# Side-chain swaps in a minibinder against a type I restriction endonuclease

The target is a type I restriction endonuclease from Bacillota.

Target sequence: MPVAGKSKTKQELAIERDLINQLTKGESQWVYRPELNTEDLLWGNFFAKLEANNVRILQDHPLTNSEKNQIKNQLNFVNFYEAAKWIAGENGIATEQVQREDASLGTIRLEVLWRNNVAGGKSSYEVVNQVITGGEGIRLRRGDVTLLINGLPMIQIELKSRSHPYMD

Starting binder: MSLLKRVLRQALAESAEVFGLDEDVMLDLADKLADWMLKSAPDEVDEMPVFIALGNKTITVDARRKPGGDDDDGEDDSNLIITSTIN

The two are predicted to dock like this:
Amino acid sequence: MPVAGKSKTKQELAIERDLINQLTKGESQWVYRPELNTEDLLWGNFFAKLEANNVRILQDHPLTNSEKNQIKNQLNFVNFYEAAKWIAGENGIATEQVQREDASLGTIRLEVLWRNNVAGGKSSYEVVNQVITGGEGIRLRRGDVTLLINGLPMIQIELKSRSHPYMD
Amino acid sequence: MSLLKRVLRQALAESAEVFGLDEDVMLDLADKLADWMLKSAPDEVDEMPVFIALGNKTITVDARRKPGGDDDDGEDDSNLIITSTIN
């Protein structure tokens, strides 16, 4: 049996693809990441962005799985999309505090989002679609278009299925 | 500038200020969304909801054609009833 929920028509997929194509062009170009289609892949992308943006703070020691779990717990995830609702920043910089597993590295504050490049980093802007969420007693769902800022799903754009009325 | 574009620009710029996001990027996004919705309106005339979740806010923009048909529109969105909600 196919996954419960609605499937998209060929026209709806074409309209969705058109939005993504527009987002990848022009003044502010979003990078399309069609391979990021599960919550686990979105987390992996987020941690990759977080590491890339905090190289100096991390002192060339990538985040361990324990440290990644610490971050996931601090963001109080029901799912990845809810995490973006918890981030608040000061002076346009949102940070996340992490205790390093290696105690000699201490406790650090990772920069997650910035309003601009004042701290020397650049925000990344990515777009994904058709992300499958749920499982384990939760009904599988397929999202439409999600905009990622520094790997966080900050903006979600949903299209409603409908029948075509004919036009005058 | 179309009403839809003004609505989206205002909503995304306000959210950008709240969350410390780049306003120029958000205004460009608003313009792209508005242009995309207007291009798709003839094919999606009854319901064109755009659900925009940003932080703890939800912005819903719904564009529907006016009942009874107003046939004298130009290329702007004068034929549409536009509803926006920020929660």

Every structure here, and every gain, loss or tie, is computed rather than measured.

## Trial 1: p.Asn56Glu

Following p.Asn56Glu, predicted binding is essentially unaltered. In a binder loop, Asn56 only grazes target Lys85, whereas glutamate rests against it. The charges are complementary, but no salt bridge appears, and the starting binder remains the working design.

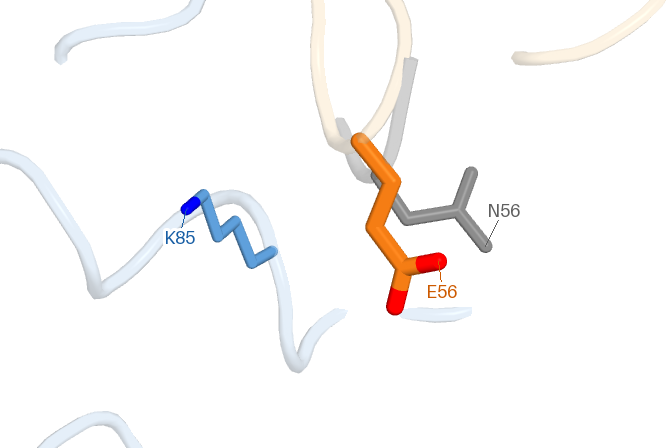
p.Asn56Glu beside target Lys85, with the old side chain gray, the new one orange and target residues blue. In every panel, a dashed line is a polar contact in that particular model; the discussion ignores those that don't recur across predictions.

## Trial 2: p.Gly20Asp

Put simply, p.Gly20Asp is predicted to make the binder stick much as before. This loop position trades a backbone hydrogen bond with target Arg115 for packing against it, perhaps an even exchange. Glycine stays.

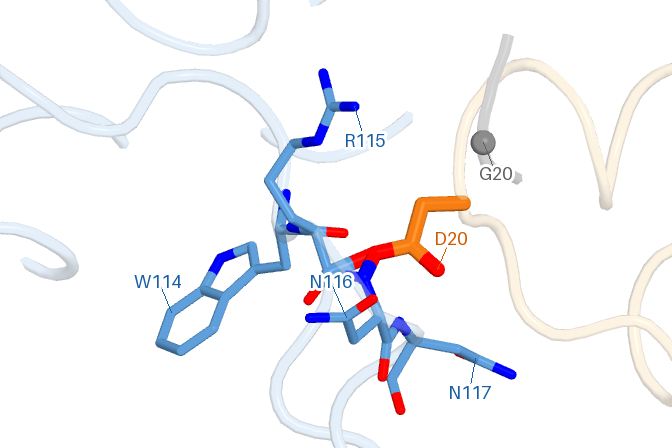
p.Gly20Asp with target Trp114, Arg115, Asn116 and Asn117.

## Trial 3: p.Lys39Arg

The model suggests that p.Lys39Arg leaves affinity about where it was. Lys39, in the binder's second helix, has no lasting target contact. Arginine forms a salt bridge with target Asp18 and a hydrogen bond with target Gln22, but added polar contacts need not pay, since they compete with water. Lysine stays.

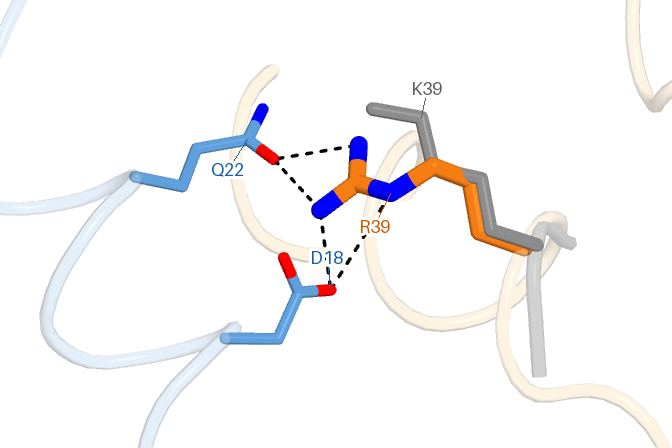
p.Lys39Arg with target Asp18 and Gln22.

## Trial 4: p.Glu44Ser

The p.Glu44Ser swap is likely a wash for predicted binding. Neither residue engages the target steadily from this loop. Elsewhere, binder Asp62 gains a salt bridge with target Arg162, while binder Lys32 loses packing against target Gln22. The swap is dropped.

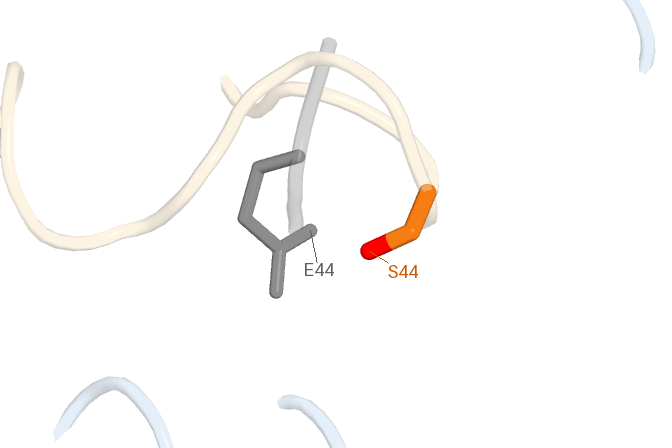
p.Glu44Ser, with the old binder overlaid on the new pose and no target residue near enough to draw.

## Trial 5: p.Val25Ala

With p.Val25Ala in place, the modelled binder plausibly binds about the same. This second-helix valine lies against target Ser28 and Tyr125; the smaller alanine keeps only the tyrosine. New packing between binder Leu29 and target Trp30 may compensate. Valine stays.

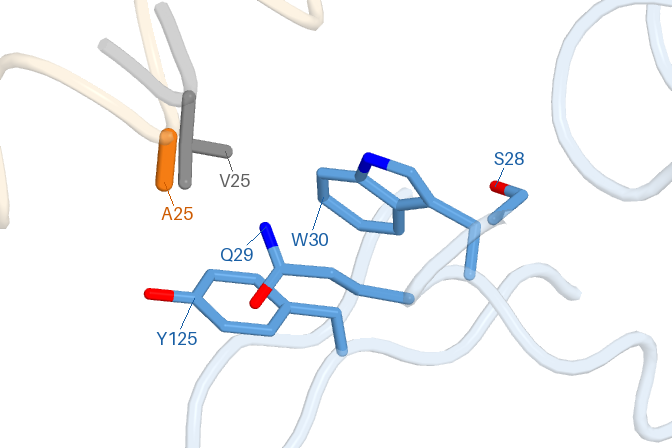
p.Val25Ala with target Ser28, Gln29, Trp30 and Tyr125.

## Trial 6: p.Pro42Lys + p.Val45Glu

Following p.Pro42Lys + p.Val45Glu, computed binding is about the same. Binder loop position 42 has no steady partner either way, and position 45 goes from brushing target Arg162 to brushing target Gln11. Both seem peripheral in this pose, and neither swap is kept.

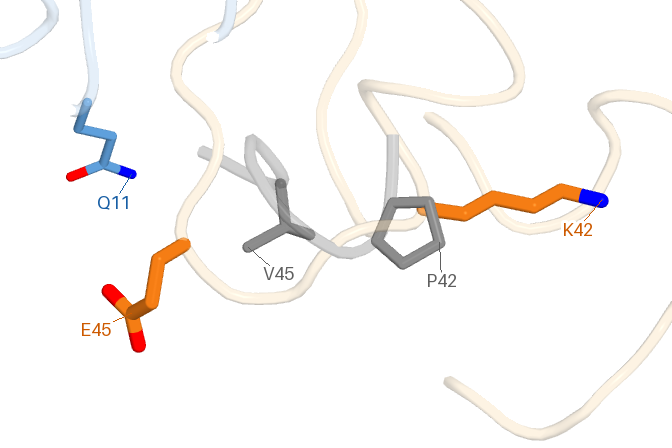
p.Pro42Lys + p.Val45Glu with target Gln11, the old binder overlaid on the new pose.

## Trial 7: p.Asp28Arg + p.Ala53Met

In short, p.Asp28Arg + p.Ala53Met is predicted to make the binder stick more tightly. In the binder's second helix, Asp28 hydrogen-bonds to the backbone of target Ser28, whereas arginine merely skims target Gln29. On the binder's first strand, Met53 preserves alanine's packing and backbone hydrogen bond with target Gln156. Binder Leu29 also settles against target Trp30.

These contacts do not clearly explain the gain, and neither swap can be credited alone. Both enter the working design.

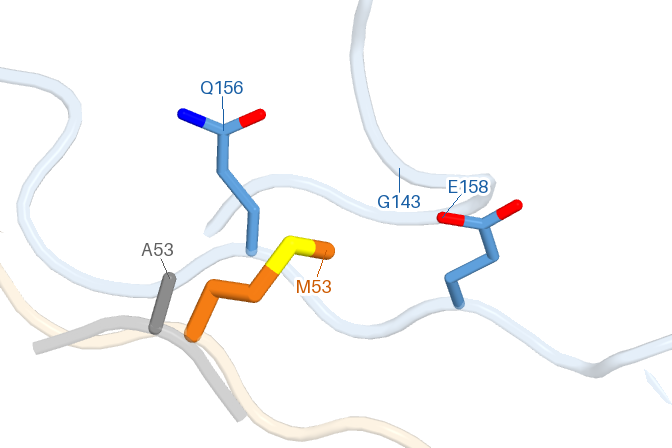
p.Ala53Met with target Gly143, Gln156 and Glu158.

## Trial 8: p.Val18Ala + p.Asn56Ile

The model suggests that p.Val18Ala + p.Asn56Ile lowers affinity. Trimming Val18, in the binder's first helix, removes its faint contact with target Ala88 and Gly89. Binder position 56 leaves target Lys85 for packing and a backbone hydrogen bond with target Met154. Either lost hydrophobic bulk or a rearranged loop could be responsible, and both swaps are discarded.

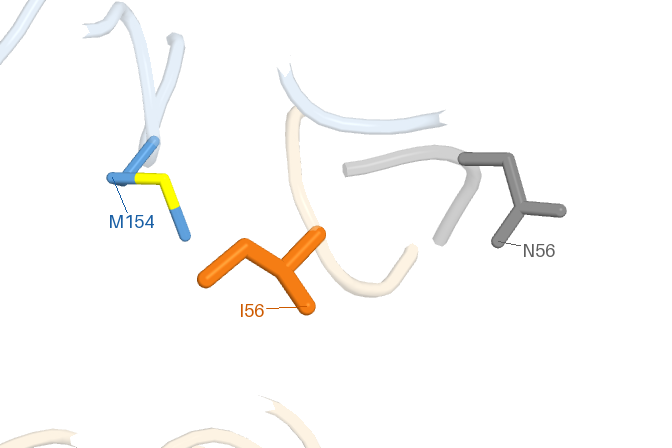
p.Asn56Ile with target Met154, the old binder overlaid on the new pose.

## Trial 9: p.Leu54Val

By prediction, p.Leu54Val is likely neutral. Leucine on the binder's first strand covers target Met154 and Ile155; the shorter valine reaches only the latter. A new backbone hydrogen bond between binder Gly55 and target Met154 may offset this. Leucine stays.

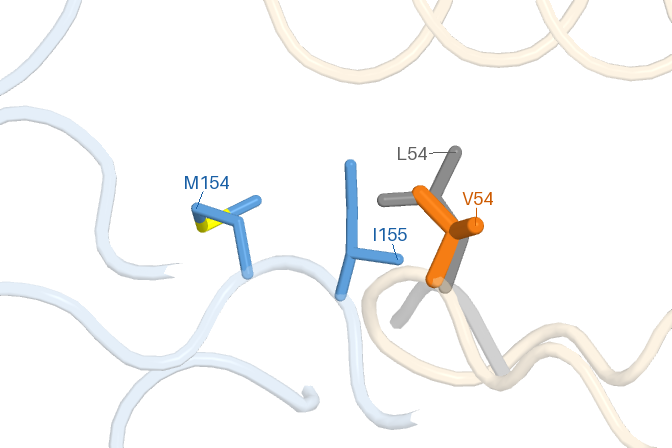
p.Leu54Val with target Met154 and Ile155.

## Trial 10: p.Val50Lys

With p.Val50Lys in place, the binder is expected to bind worse. This strand valine lightly touches target Ile157 and Glu158. Lysine gains a backbone hydrogen bond with the glutamate, but the pose shifts and binder Leu33 loses its packing against target Ile157. A long, charged side chain probably suits this hydrophobic neighborhood poorly, and valine stays.

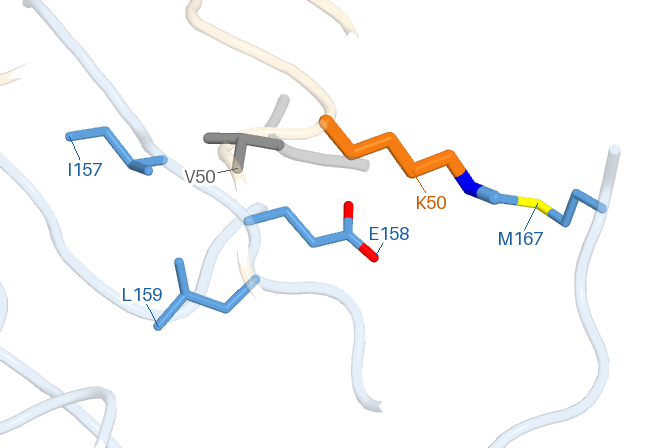
p.Val50Lys with target Ile157, Glu158, Leu159 and Met167.

## Trial 11: p.Asp35Glu

Following p.Asp35Glu, predicted binding is effectively unchanged. The longer side chain in the binder's second helix turns a marginal contact with target Gln22 into a hydrogen bond. As with binder Arg39, bonding to this glutamine brings no evident benefit, and the swap is dropped.

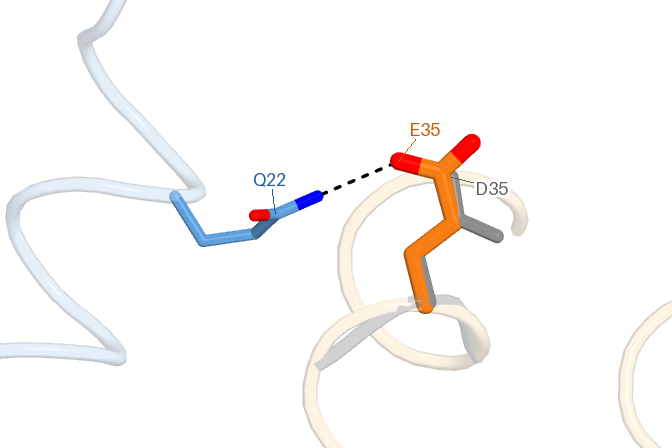
p.Asp35Glu with target Gln22.

## Trial 12: p.Gly55Ala

Put simply, p.Gly55Ala makes the modelled binder stick less tightly. The loop glycine grazes target Ala84, Lys85 and Met154, and alanine forms a backbone hydrogen bond with that methionine. The contacts do not explain the loss; perhaps the loop needs glycine's small size or backbone freedom. Glycine stays.

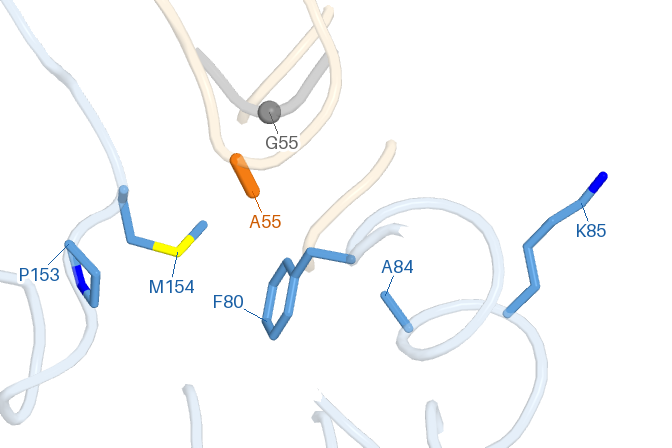
p.Gly55Ala with target Phe80, Ala84, Lys85, Pro153 and Met154.

## Trial 13: p.Val18Leu

The model suggests that p.Val18Leu leaves affinity roughly where it was. Like valine, leucine in the binder's first helix hardly reaches target Ala88 and Gly89. The extra bulk finds no new partner and is not kept.

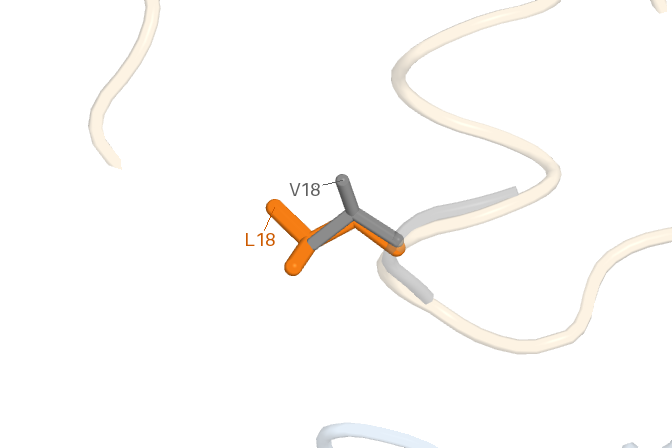
p.Val18Leu, with no target residue near enough to draw.

## Trial 14: p.Pro49Glu

The p.Pro49Glu swap is likely an improvement in predicted binding. This strand position's backbone hydrogen bond moves from target Lys160 to target Glu158. Binder Phe19 gains packing against target Ala88, while binder Gly20 loses its backbone bond with target Arg115.

Proline lacks the amide hydrogen used in strand pairing, so replacing it may let the binder's strand align more favorably with the target's. The swap joins the working design.

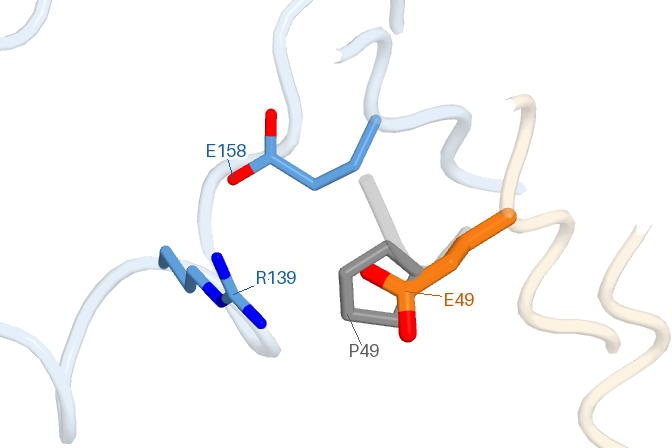
p.Pro49Glu with target Arg139 and Glu158, the old binder overlaid on the new pose.

## Trial 15: p.Trp36Asn

With p.Trp36Asn in place, the binder is predicted to bind far worse. From the binder's second helix, tryptophan nestles against target Ile15, Leu19, Gln22 and Leu159 and hydrogen-bonds to target Asp18. Small, polar asparagine instead meets target Gly26 and Glu27 in a shifted pose. The large ring appears to anchor the binder, and it stays.

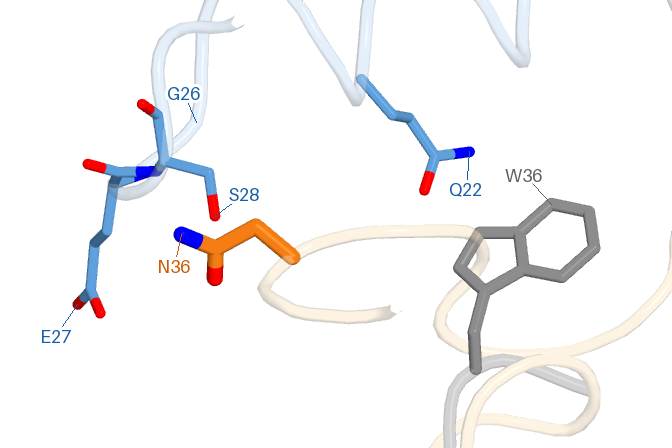
p.Trp36Asn with target Gln22, Gly26, Glu27 and Ser28, the old binder overlaid on the new pose.

## Trial 16: p.Val25Ile + p.Glu44Phe

Following p.Val25Ile + p.Glu44Phe, computed binding is reduced. Isoleucine in the binder's second helix keeps valine's contacts with target Gln29 and Tyr125 but loses target Trp30. Binder loop residue Glu44, once idle, now touches target Gln11, Ile15 and Arg162, hydrogen-bonding to the glutamine and to the arginine's backbone. Phenylalanine retains only target Ile15, and the binder moves.

The lost polar bonds may matter, though the swaps cannot be separated. Neither is kept.

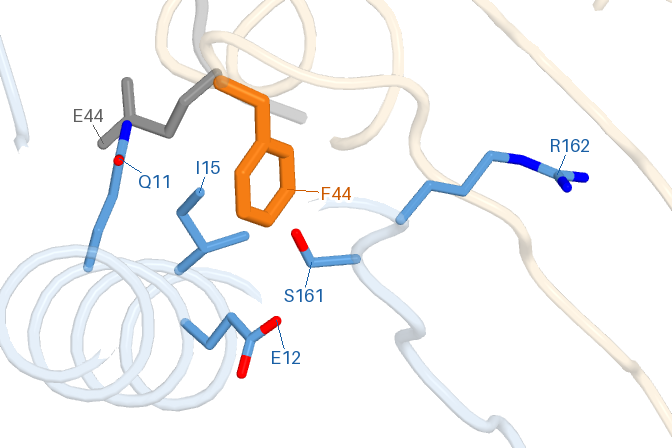
p.Glu44Phe with target Gln11, Glu12, Ile15, Ser161 and Arg162.

## Trial 17: p.Glu49Asn

In short, p.Glu49Asn is predicted to make the binder stick about as before. Asparagine preserves the strand's backbone hydrogen bond with target Glu158, suggesting that the earlier gain comes from removing proline rather than adding charge. Glutamate stays.

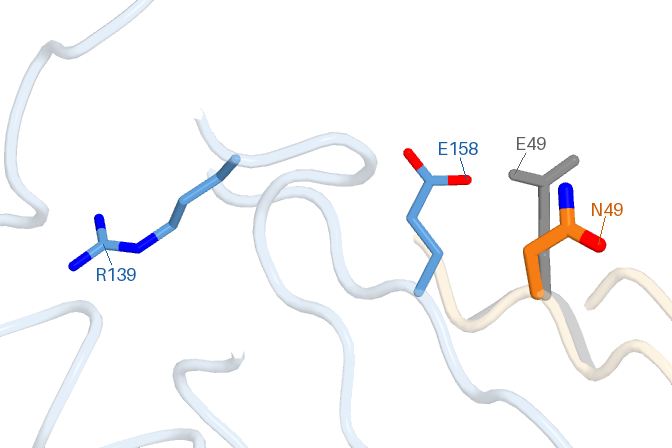
p.Glu49Asn with target Arg139 and Glu158.

## The final design and what the target wants

The best design carries p.Asp28Arg + p.Pro49Glu + p.Ala53Met. It is predicted to bind far better than the starting binder, with a confidently modelled interface.

Final binder: MSLLKRVLRQALAESAEVFGLDEDVMLRLADKLADWMLKSAPDEVDEMEVFIMLGNKTITVDARRKPGGDDDDGEDDSNLIITSTIN

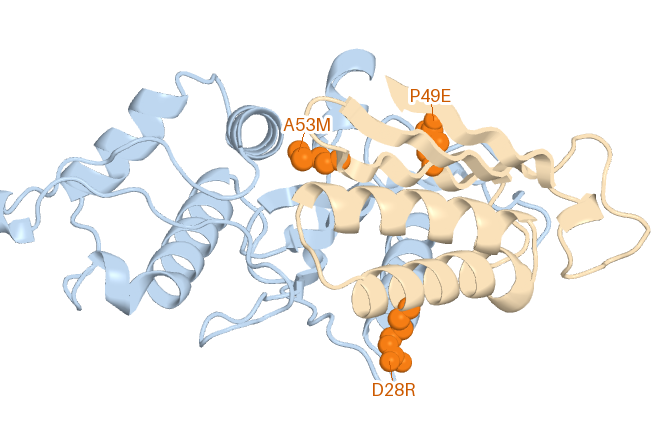
The final complex, with the target pale blue, the binder pale orange and the side chains of p.Asp28Arg + p.Pro49Glu + p.Ala53Met as orange spheres.

The predictions favor a helix with a hydrophobic face, anchored by a large aromatic residue at binder position 36 against target Ile15, Leu19 and Leu159. Binder Val25, Leu29 and Leu33 extend that face across target Trp30, Tyr125, Leu147 and Leu23, while binder Arg28 ends up in a salt bridge with target Glu27.

They also favor a binder strand, positions 46 to 53, pairing backbone to backbone along the target from Lys160 to Met154. Glutamate or asparagine serves at binder position 49, with a hydrophobic residue at 50 and glycine just beyond the strand at 55. At its other end, acidic binder residues 44, 46 and 47 meet target Gln11, Arg162 and Lys160, respectively.

In the binder, the predictions argue against a small polar residue at 36, proline at 49, lysine at 50 and alanine at 55, and they give little reward for extra polar contacts from positions 35 and 39.